Interviewer: How does a nanobody grip a site where exposed hydrophobic side chains sit among charged and polar groups, mostly on loops? That is the problem this lipoprotein poses.

The target sequence is: MRRITLLALTLAPLACQAVQLTDDFALMVDLNLASDYRTRGISQTQNDPAAQAGATLAHSSGLYAGAWTSNVDFGFGLKTRQEVDYYAGWYWQATDAVSLDLGYIKYTYPRESQFNMSEAYALLNAYGFKLGAYYSNDASTLFGEDQDSLYSYVGYETRLPLEVGLELRYGRMDFKDPMFWSHSGESTDDYREWEAKLTRDFVGVTWGLSYVDTNLSESECASNYGFTDVCTATWVASVSKSF

The starting nanobody is: QVQLVESGGGLVQAGGSLRLSCAVSGRTSRLFLPGWFRQAPGKEREFVATINGSDGSTLYADSVKGRFTISRDTAKNMVFLQMNSLKIEDTALYYCAVGAGSDDDDTDEESLYAYWGQGTQVTVSS

Predicted structure:
Amino acid sequence: MRRITLLALTLAPLACQAVQLTDDFALMVDLNLASDYRTRGISQTQNDPAAQAGATLAHSSGLYAGAWTSNVDFGFGLKTRQEVDYYAGWYWQATDAVSLDLGYIKYTYPRESQFNMSEAYALLNAYGFKLGAYYSNDASTLFGEDQDSLYSYVGYETRLPLEVGLELRYGRMDFKDPMFWSHSGESTDDYREWEAKLTRDFVGVTWGLSYVDTNLSESECASNYGFTDVCTATWVASVSKSF
Amino acid sequence: QVQLVESGGGLVQAGGSLRLSCAVSGRTSRLFLPGWFRQAPGKEREFVATINGSDGSTLYADSVKGRFTISRDTAKNMVFLQMNSLKIEDTALYYCAVGAGSDDDDTDEESLYAYWGQGTQVTVSS
Repeated sequence: MRRITLLALTLAPLACQAVQLTDDFALMVDLNLASDYRTRGISQTQNDPAAQAGATLAHSSGLYAGAWTSNVDFGFGLKTRQEVDYYAGWYWQATDAVSLDLGYIKYTYPRESQFNMSEAYALLNAYGFKLGAYYSNDASTLFGEDQDSLYSYVGYETRLPLEVGLELRYGRMDFKDPMFWSHSGESTDDYREWEAKLTRDFVGVTWGLSYVDTNLSESECASNYGFTDVCTATWVASVSKSF
Repeated sequence: QVQLVESGGGLVQAGGSLRLSCAVSGRTSRLFLPGWFRQAPGKEREFVATINGSDGSTLYADSVKGRFTISRDTAKNMVFLQMNSLKIEDTALYYCAVGAGSDDDDTDEESLYAYWGQGTQVTVSS
């Protein structure tokens, strides 16, 4: 009888624990503390710490649904301090080394519903390589009209000596409308970002250290997010536990 | 950097009309609330109108309801204020501003607006 291995393969090998509720259903709970919540290279906490939690219910067919939350801080007098995401999808383990994950995620911001958006996604994992695409038709412009966006990335995950995990990502965030302006006033509708992360299991939790950067200048960063330092290179320390 | 430049002010007789324009440079995904404020001589700056970017809903000060209309052109990054049936008491320096607010904030609160223009003068004569 084939067990669902979706949850064991999508996060980290040693962090992919699950509670088997029945023969057909499993529950995963993920907890994380991070020194900075970076999404696609951009700080969601103004470079401050974040506490994050998620729960996923998985069925033996590959279907899953879940929710995830983190604190956020966008400044400008905005009162939201929380992001709550809801997702559902289908995970398919095509071979021992190749998997496909297709889904939908809704990002919500209680008290700031104007930031809510949704994405359909496709994730391919093959032999440690990762390809991902996230498409939205309800991303926001400056005046709040809906627009298209596409986030895509390539990644690689492997194990190094001394039980150290290595995770690499290089991504592109692409908008239909111009979203960034240089000091000279030239505009662009995309940016690149990347992360290099080391992980190690120690004393019952997973420790992480990441280097995160974007190609946005301080002027371009501030022209969209209102701050010069939420797009710059940073180190992110983390501690996580999965059940 | 977000910058705002107002234009379209001037002298007009009571009962007349003007259309103010605000050119917004340096778009930001965090600033959904364009709005207009005004300051008459010797008075505090006051709210005039706003249009919520996410749903297009509008809010007007009671003193201008039915006479003023706020609108936007997202493709040109512009905000407009159509002022009809002008009164002498509408004489003021008119500011364009952009900001952001929470779901439960009153969008007429000046503190929600982070970036401001230099203002354009509107003078209504009898």

Designer: It has to cover the greasy patches while giving buried polar groups a partner. All structures and outcomes here are computed rather than measured, with effects judged by comparing predicted interfaces. Numbering is sequential along each chain, without an antibody scheme. The reference is the best design so far, initially the starting one.

Interviewer: What does the replacement S29Y do in CDR1?

Designer: Predicted affinity is lower. The binder's S29 hydrogen-bonds to target N224 through both backbone and side chain. With tyrosine there is no reliable pose, so I can only infer that the rigid ring fits badly.

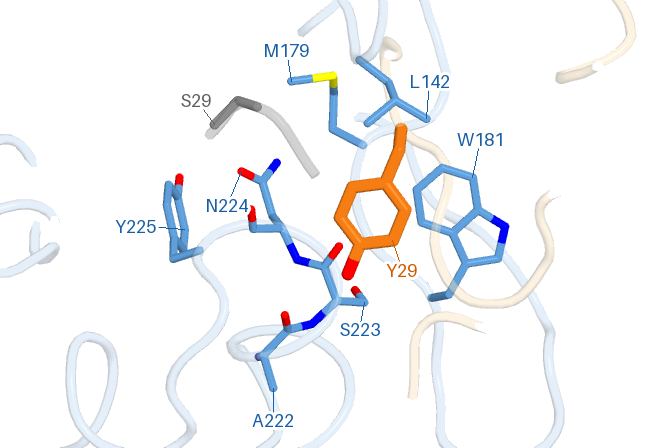
S29Y laid onto the reference pose near target M179, W181 and N224, with the old side chain gray, the new one orange and target residues blue. Throughout, dashed lines are the polar contacts of just the one model drawn; only those that persist from model to model count as bonds in the text.

Interviewer: And D103N, in CDR3?

Designer: The modelled interaction gets weaker. The binder's D103 lies along target R111, E112 and S113, hydrogen-bonding to the R111 backbone and to S113. Asparagine yields no dependable pose despite its similar shape, suggesting that the carboxylate matters.

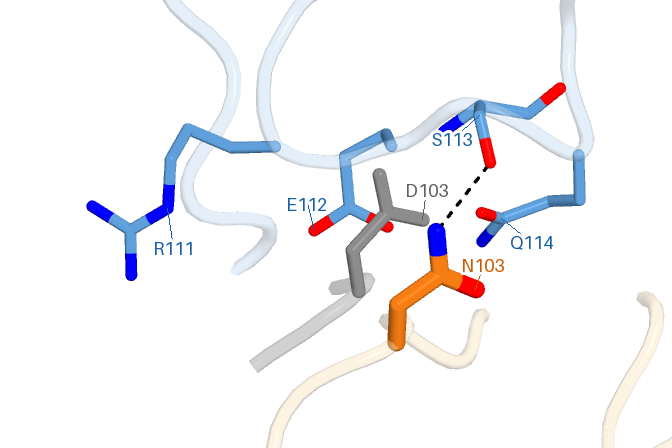
D103N beside target R111, E112 and S113.

Interviewer: What about D103V?

Designer: This candidate is a poorer predicted binder, with an uncertain pose. Valine's side chain cannot hydrogen-bond to target S113, and like asparagine it lacks the charge.

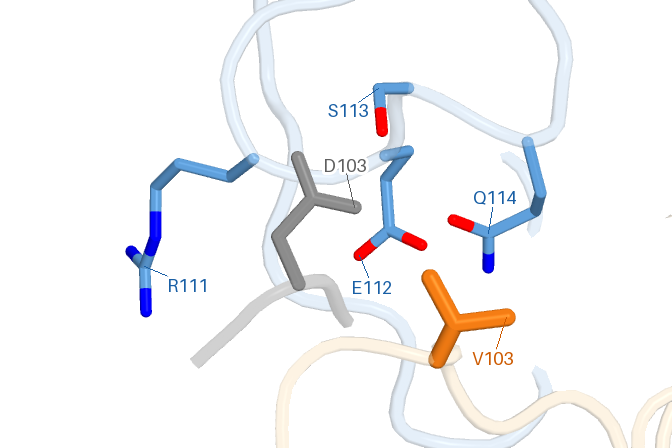
D103V laid onto the reference pose beside target R111, E112 and S113.

Interviewer: How does F32N fare in CDR1?

Designer: Predicted binding is essentially unchanged, so the reference stays. The phenylalanine rests against target Q114 and F115, whereas asparagine only grazes Q114 and L142. Some neighbouring contacts go too, and the contacts don't explain why this costs so little.

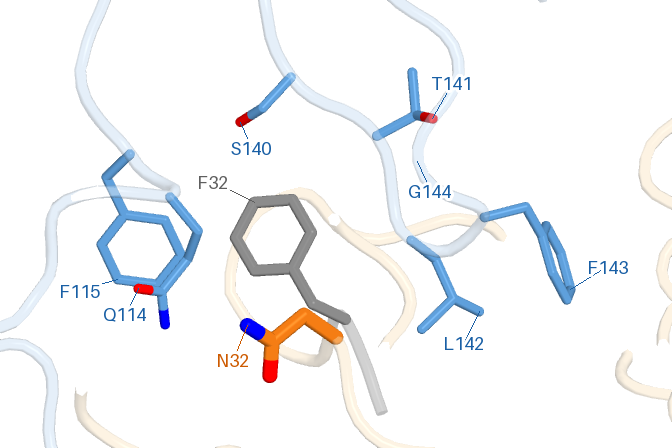
F32N near target Q114, F115 and L142.

Interviewer: And P34F, further along the binder?

Designer: Predicted affinity is about the same, and proline stays. It touches target F143, while phenylalanine finds no lasting contact. The binder's R27 picks up F143, which may compensate.

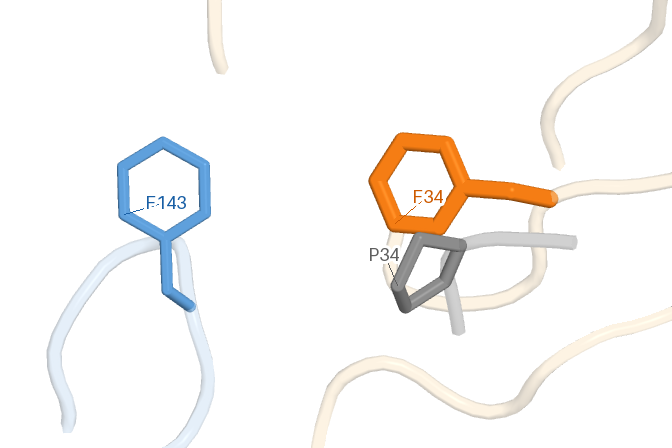
P34F with target F143.

Interviewer: What happens with A100V in CDR3?

Designer: Predicted binding is reduced. The alanine sits against target L78, and valine leaves the pose unresolved. There may be too little room for a branched side chain.

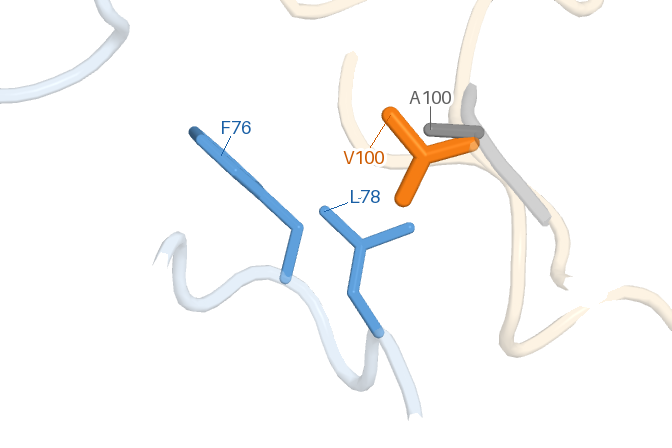
A100V near target F76 and L78.

Interviewer: And A114D, in the same loop?

Designer: The modelled interaction weakens. The binder's A114 touches target F76, and aspartate gives no trustworthy pose. A carboxylate against that ring would plausibly shed water without gaining a partner.

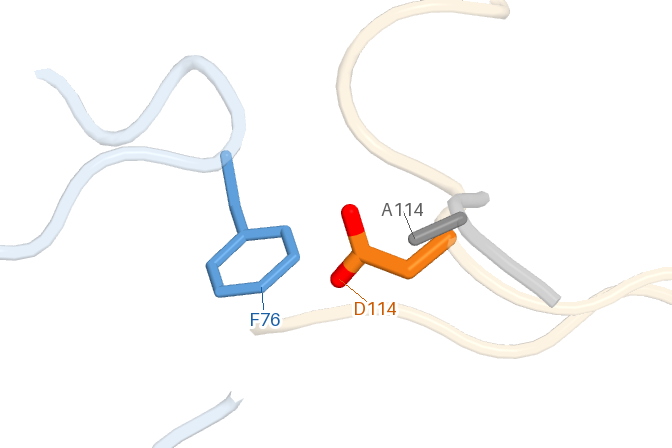
A114D beside target F76.

Interviewer: What does R27Y do in CDR1?

Designer: It makes a poorer predicted binder. The arginine lies against target L142 and W181, while the tyrosine candidate has no convincing placement. Flexibility or charge may matter here, but I can't tell which.

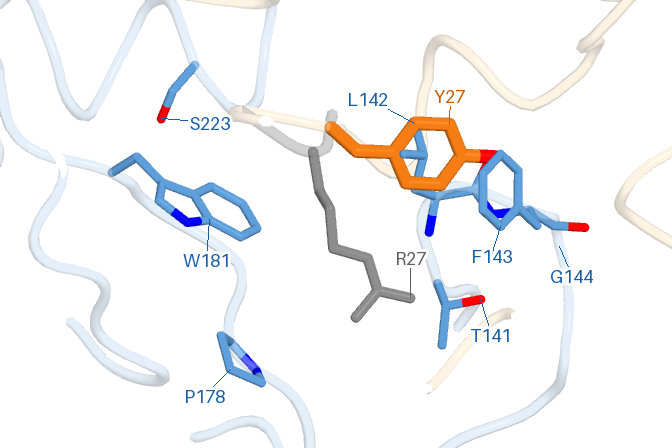
R27Y laid onto the reference pose near target L142, F143 and W181.

Interviewer: What about S29Q+P34L together?

Designer: Predicted affinity is higher, and this becomes the reference. The binder's Q29 keeps serine's hydrogen bonding to target N224 and also reaches F175 and M179. Its L34 covers target L142 as well as the F143 that proline touches. Hydrogen bonds to the backbones of target S223 and F143 are lost or rearranged. Wider hydrophobic coverage is a plausible cause, but neither replacement can be credited alone.

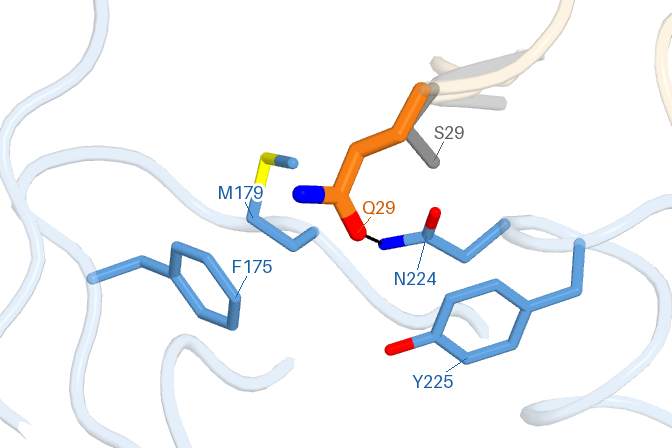
S29Q, from S29Q+P34L, among target F175, M179, N224 and Y225.

Interviewer: How does R30V fare in CDR1?

Designer: The modelled interaction gets weaker. The arginine stretches across target F74, F76 and Y225, whereas valine keeps only F76. A long chain with a flat, charged end suits aromatic rings, and valine is probably too short to span them.

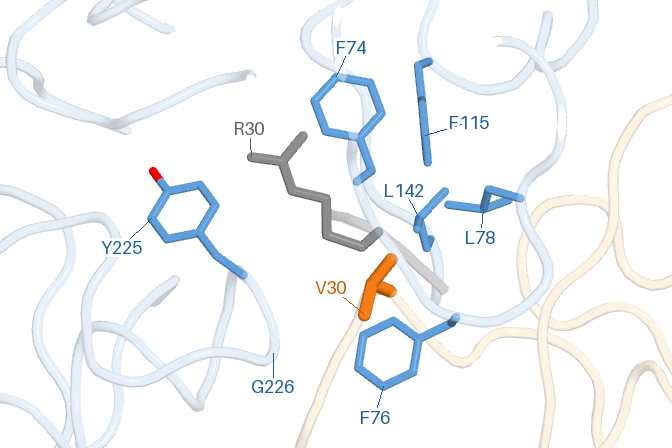
R30V near target F74, F76 and Y225.

Interviewer: And the binder's A114Y?

Designer: Predicted binding is improved, so tyrosine joins the reference. It keeps alanine's contact with target F76 and adds a hydrogen bond to that residue's backbone, while the binder's R27 gains contact with target D177. Tyrosine seems to suit both the greasy and the polar parts of F76.

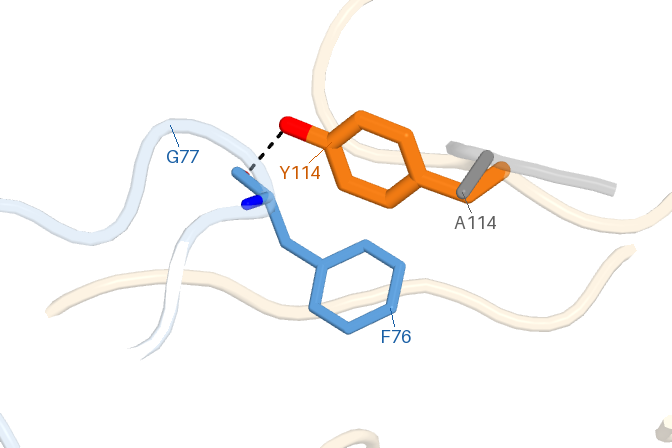
A114Y beside target F76 and G77.

Interviewer: What comes of S54L+Y114L, in CDR2 and CDR3?

Designer: Predicted affinity is much lower. The binder's L54 extends serine's contact with target Q114 to F115 and L142. Its L114, however, loses both the packing and the hydrogen bond with target F76, and the pose shifts. This candidate alone can't apportion the loss.

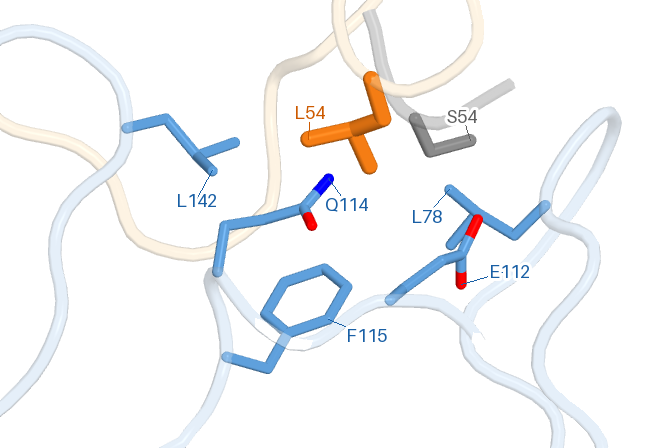
S54L near target Q114, F115 and L142, with the old binder laid onto the new pose.

Interviewer: And F32Q?

Designer: Predicted binding is sharply reduced. In this reference, the binder's F32 lies against target Q114, F115, S140 and T141, which glutamine merely brushes. The binder's Q29 also loses contacts with target F175 and N224. Since asparagine is tolerated in the starting design, the ring's value may depend on the surrounding residues.

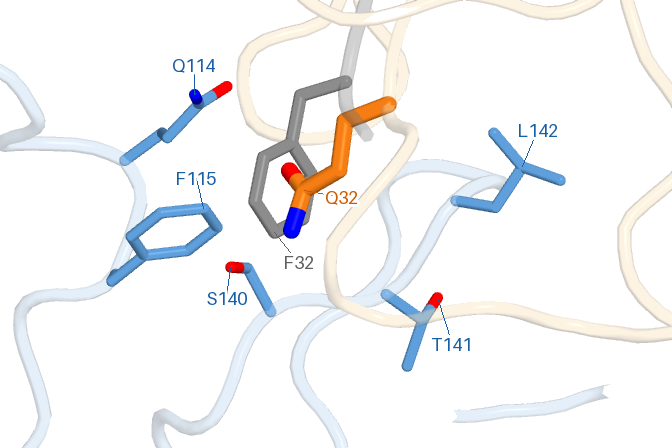
F32Q among target Q114, F115, S140 and T141.

Interviewer: What does Y114L do alone?

Designer: It makes a far poorer predicted binder. Leucine still touches target F76 but loses the hydrogen bond to its backbone, and the binder's Q29 loses hydrogen bonds to target N224 and Y225. Hydrophobic contact apparently can't substitute for tyrosine. This could account for the drop with S54L+Y114L, leaving the effect of S54L unknown.

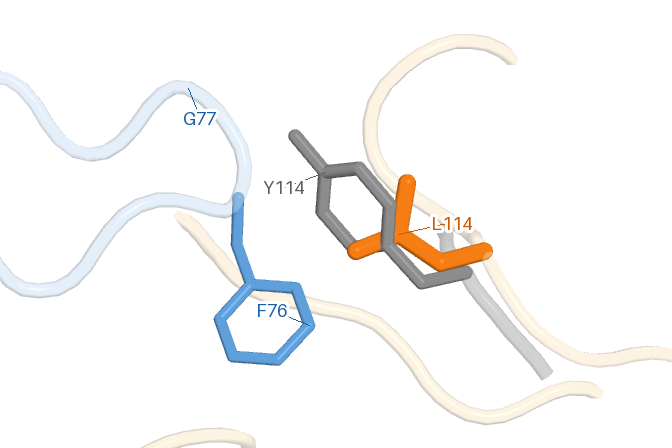
Y114L beside target F76 and G77.

Interviewer: What about D104V in CDR3?

Designer: The modelled interaction gets much weaker. The aspartate forms a salt bridge with target R111, while valine has no persistent contact. The binder's S102 also loses its hydrogen bond to the target's K79 backbone, so the charge pair may help position the loop.

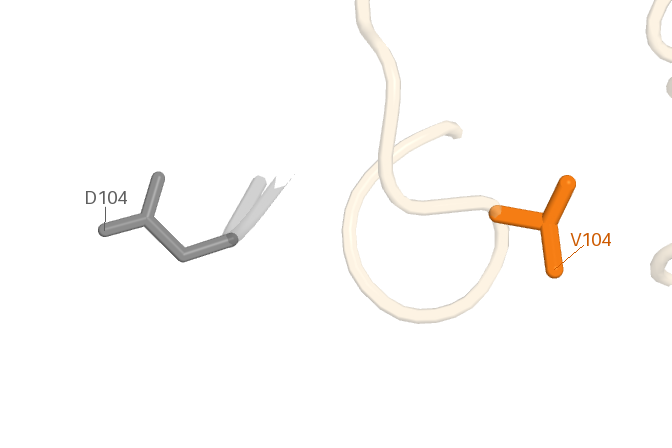
D104V with the old binder laid onto the new pose and no target residue close enough to draw.

Interviewer: And R30K?

Designer: Predicted affinity falls steeply. Here the arginine contacts target F74, F76, F115 and Y225, and lysine keeps only F74 and F115. The binder's R27 also loses a salt bridge with target D177. Charge alone seems insufficient, and together with valine this points to arginine's reach and flat guanidinium group.

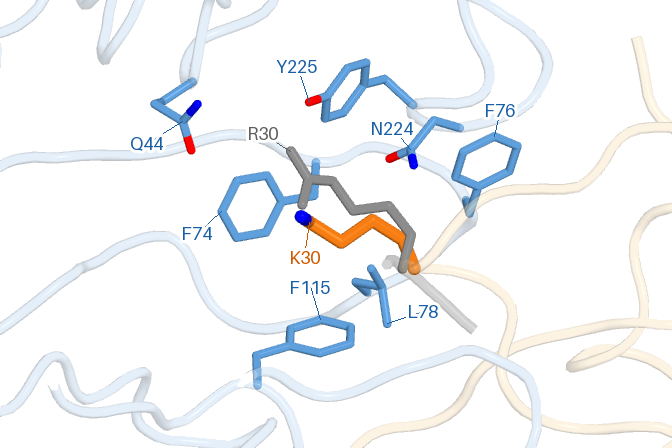
R30K among target F74, F76, F115 and Y225.

Interviewer: What does L33F do in CDR1?

Designer: It gives a better predicted binder and becomes the reference. Leucine only skims target L142, and phenylalanine only skims L142 and Q114. Elsewhere, binder Q29 gains packing with target Y225 and binder S102 with target E112, while other contacts disappear. Direct contacts don't explain the gain, which may come from the shape of the loop.

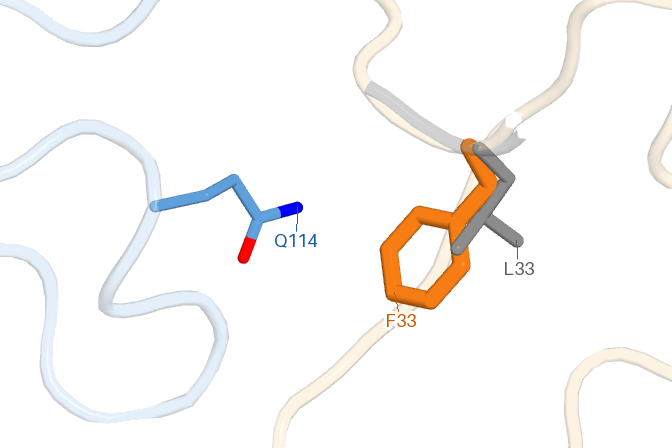
L33F near target Q114.

Interviewer: Which design is best overall?

Designer: That one, carrying S29Q+L33F+P34L+A114Y. Its predicted binding is greatly improved over the start, and its interface is modelled with confidence.

Its sequence is: QVQLVESGGGLVQAGGSLRLSCAVSGRTQRLFFLGWFRQAPGKEREFVATINGSDGSTLYADSVKGRFTISRDTAKNMVFLQMNSLKIEDTALYYCAVGAGSDDDDTDEESLYYYWGQGTQVTVSS

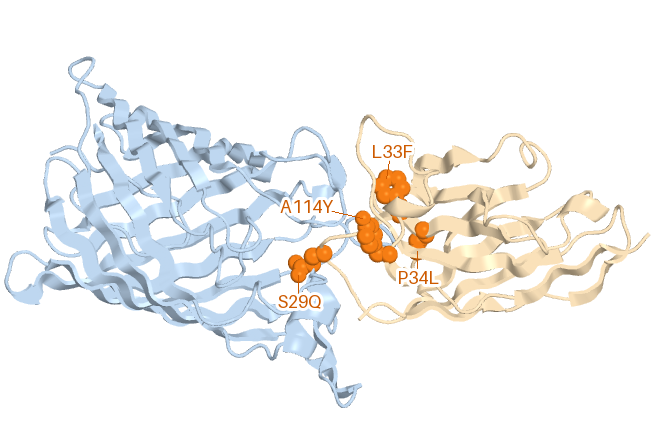
The whole final complex, with the target pale blue, the binder pale orange and side chains that differ from the start as orange spheres.

Interviewer: So what does this target want from a binder?

Designer: The predictions favor covering its aromatic patches with side chains that also offer polar chemistry. That means binder R30 across target F74, F76 and Y225, and binder Y114 packing against target F76 while hydrogen-bonding to its backbone. Binder Q29 at target F175, M179 and N224 and binder L34 at target L142 and F143 are favored as a pair. Phenylalanine suits binder positions 32 and 33 in the improved loop, though 33 probably acts indirectly.

At the target's polar R111 to S113 stretch, the predictions favor aspartates at binder positions 103 and 104. They also favor keeping the binder's R27 near target W181 and its small A100 against target L78.

On the binder, they disfavor tyrosine at 27 or 29, valine or lysine at 30, glutamine at 32, valine at 100, aspartate or leucine at 114, and removing the negative charge from 103 or 104.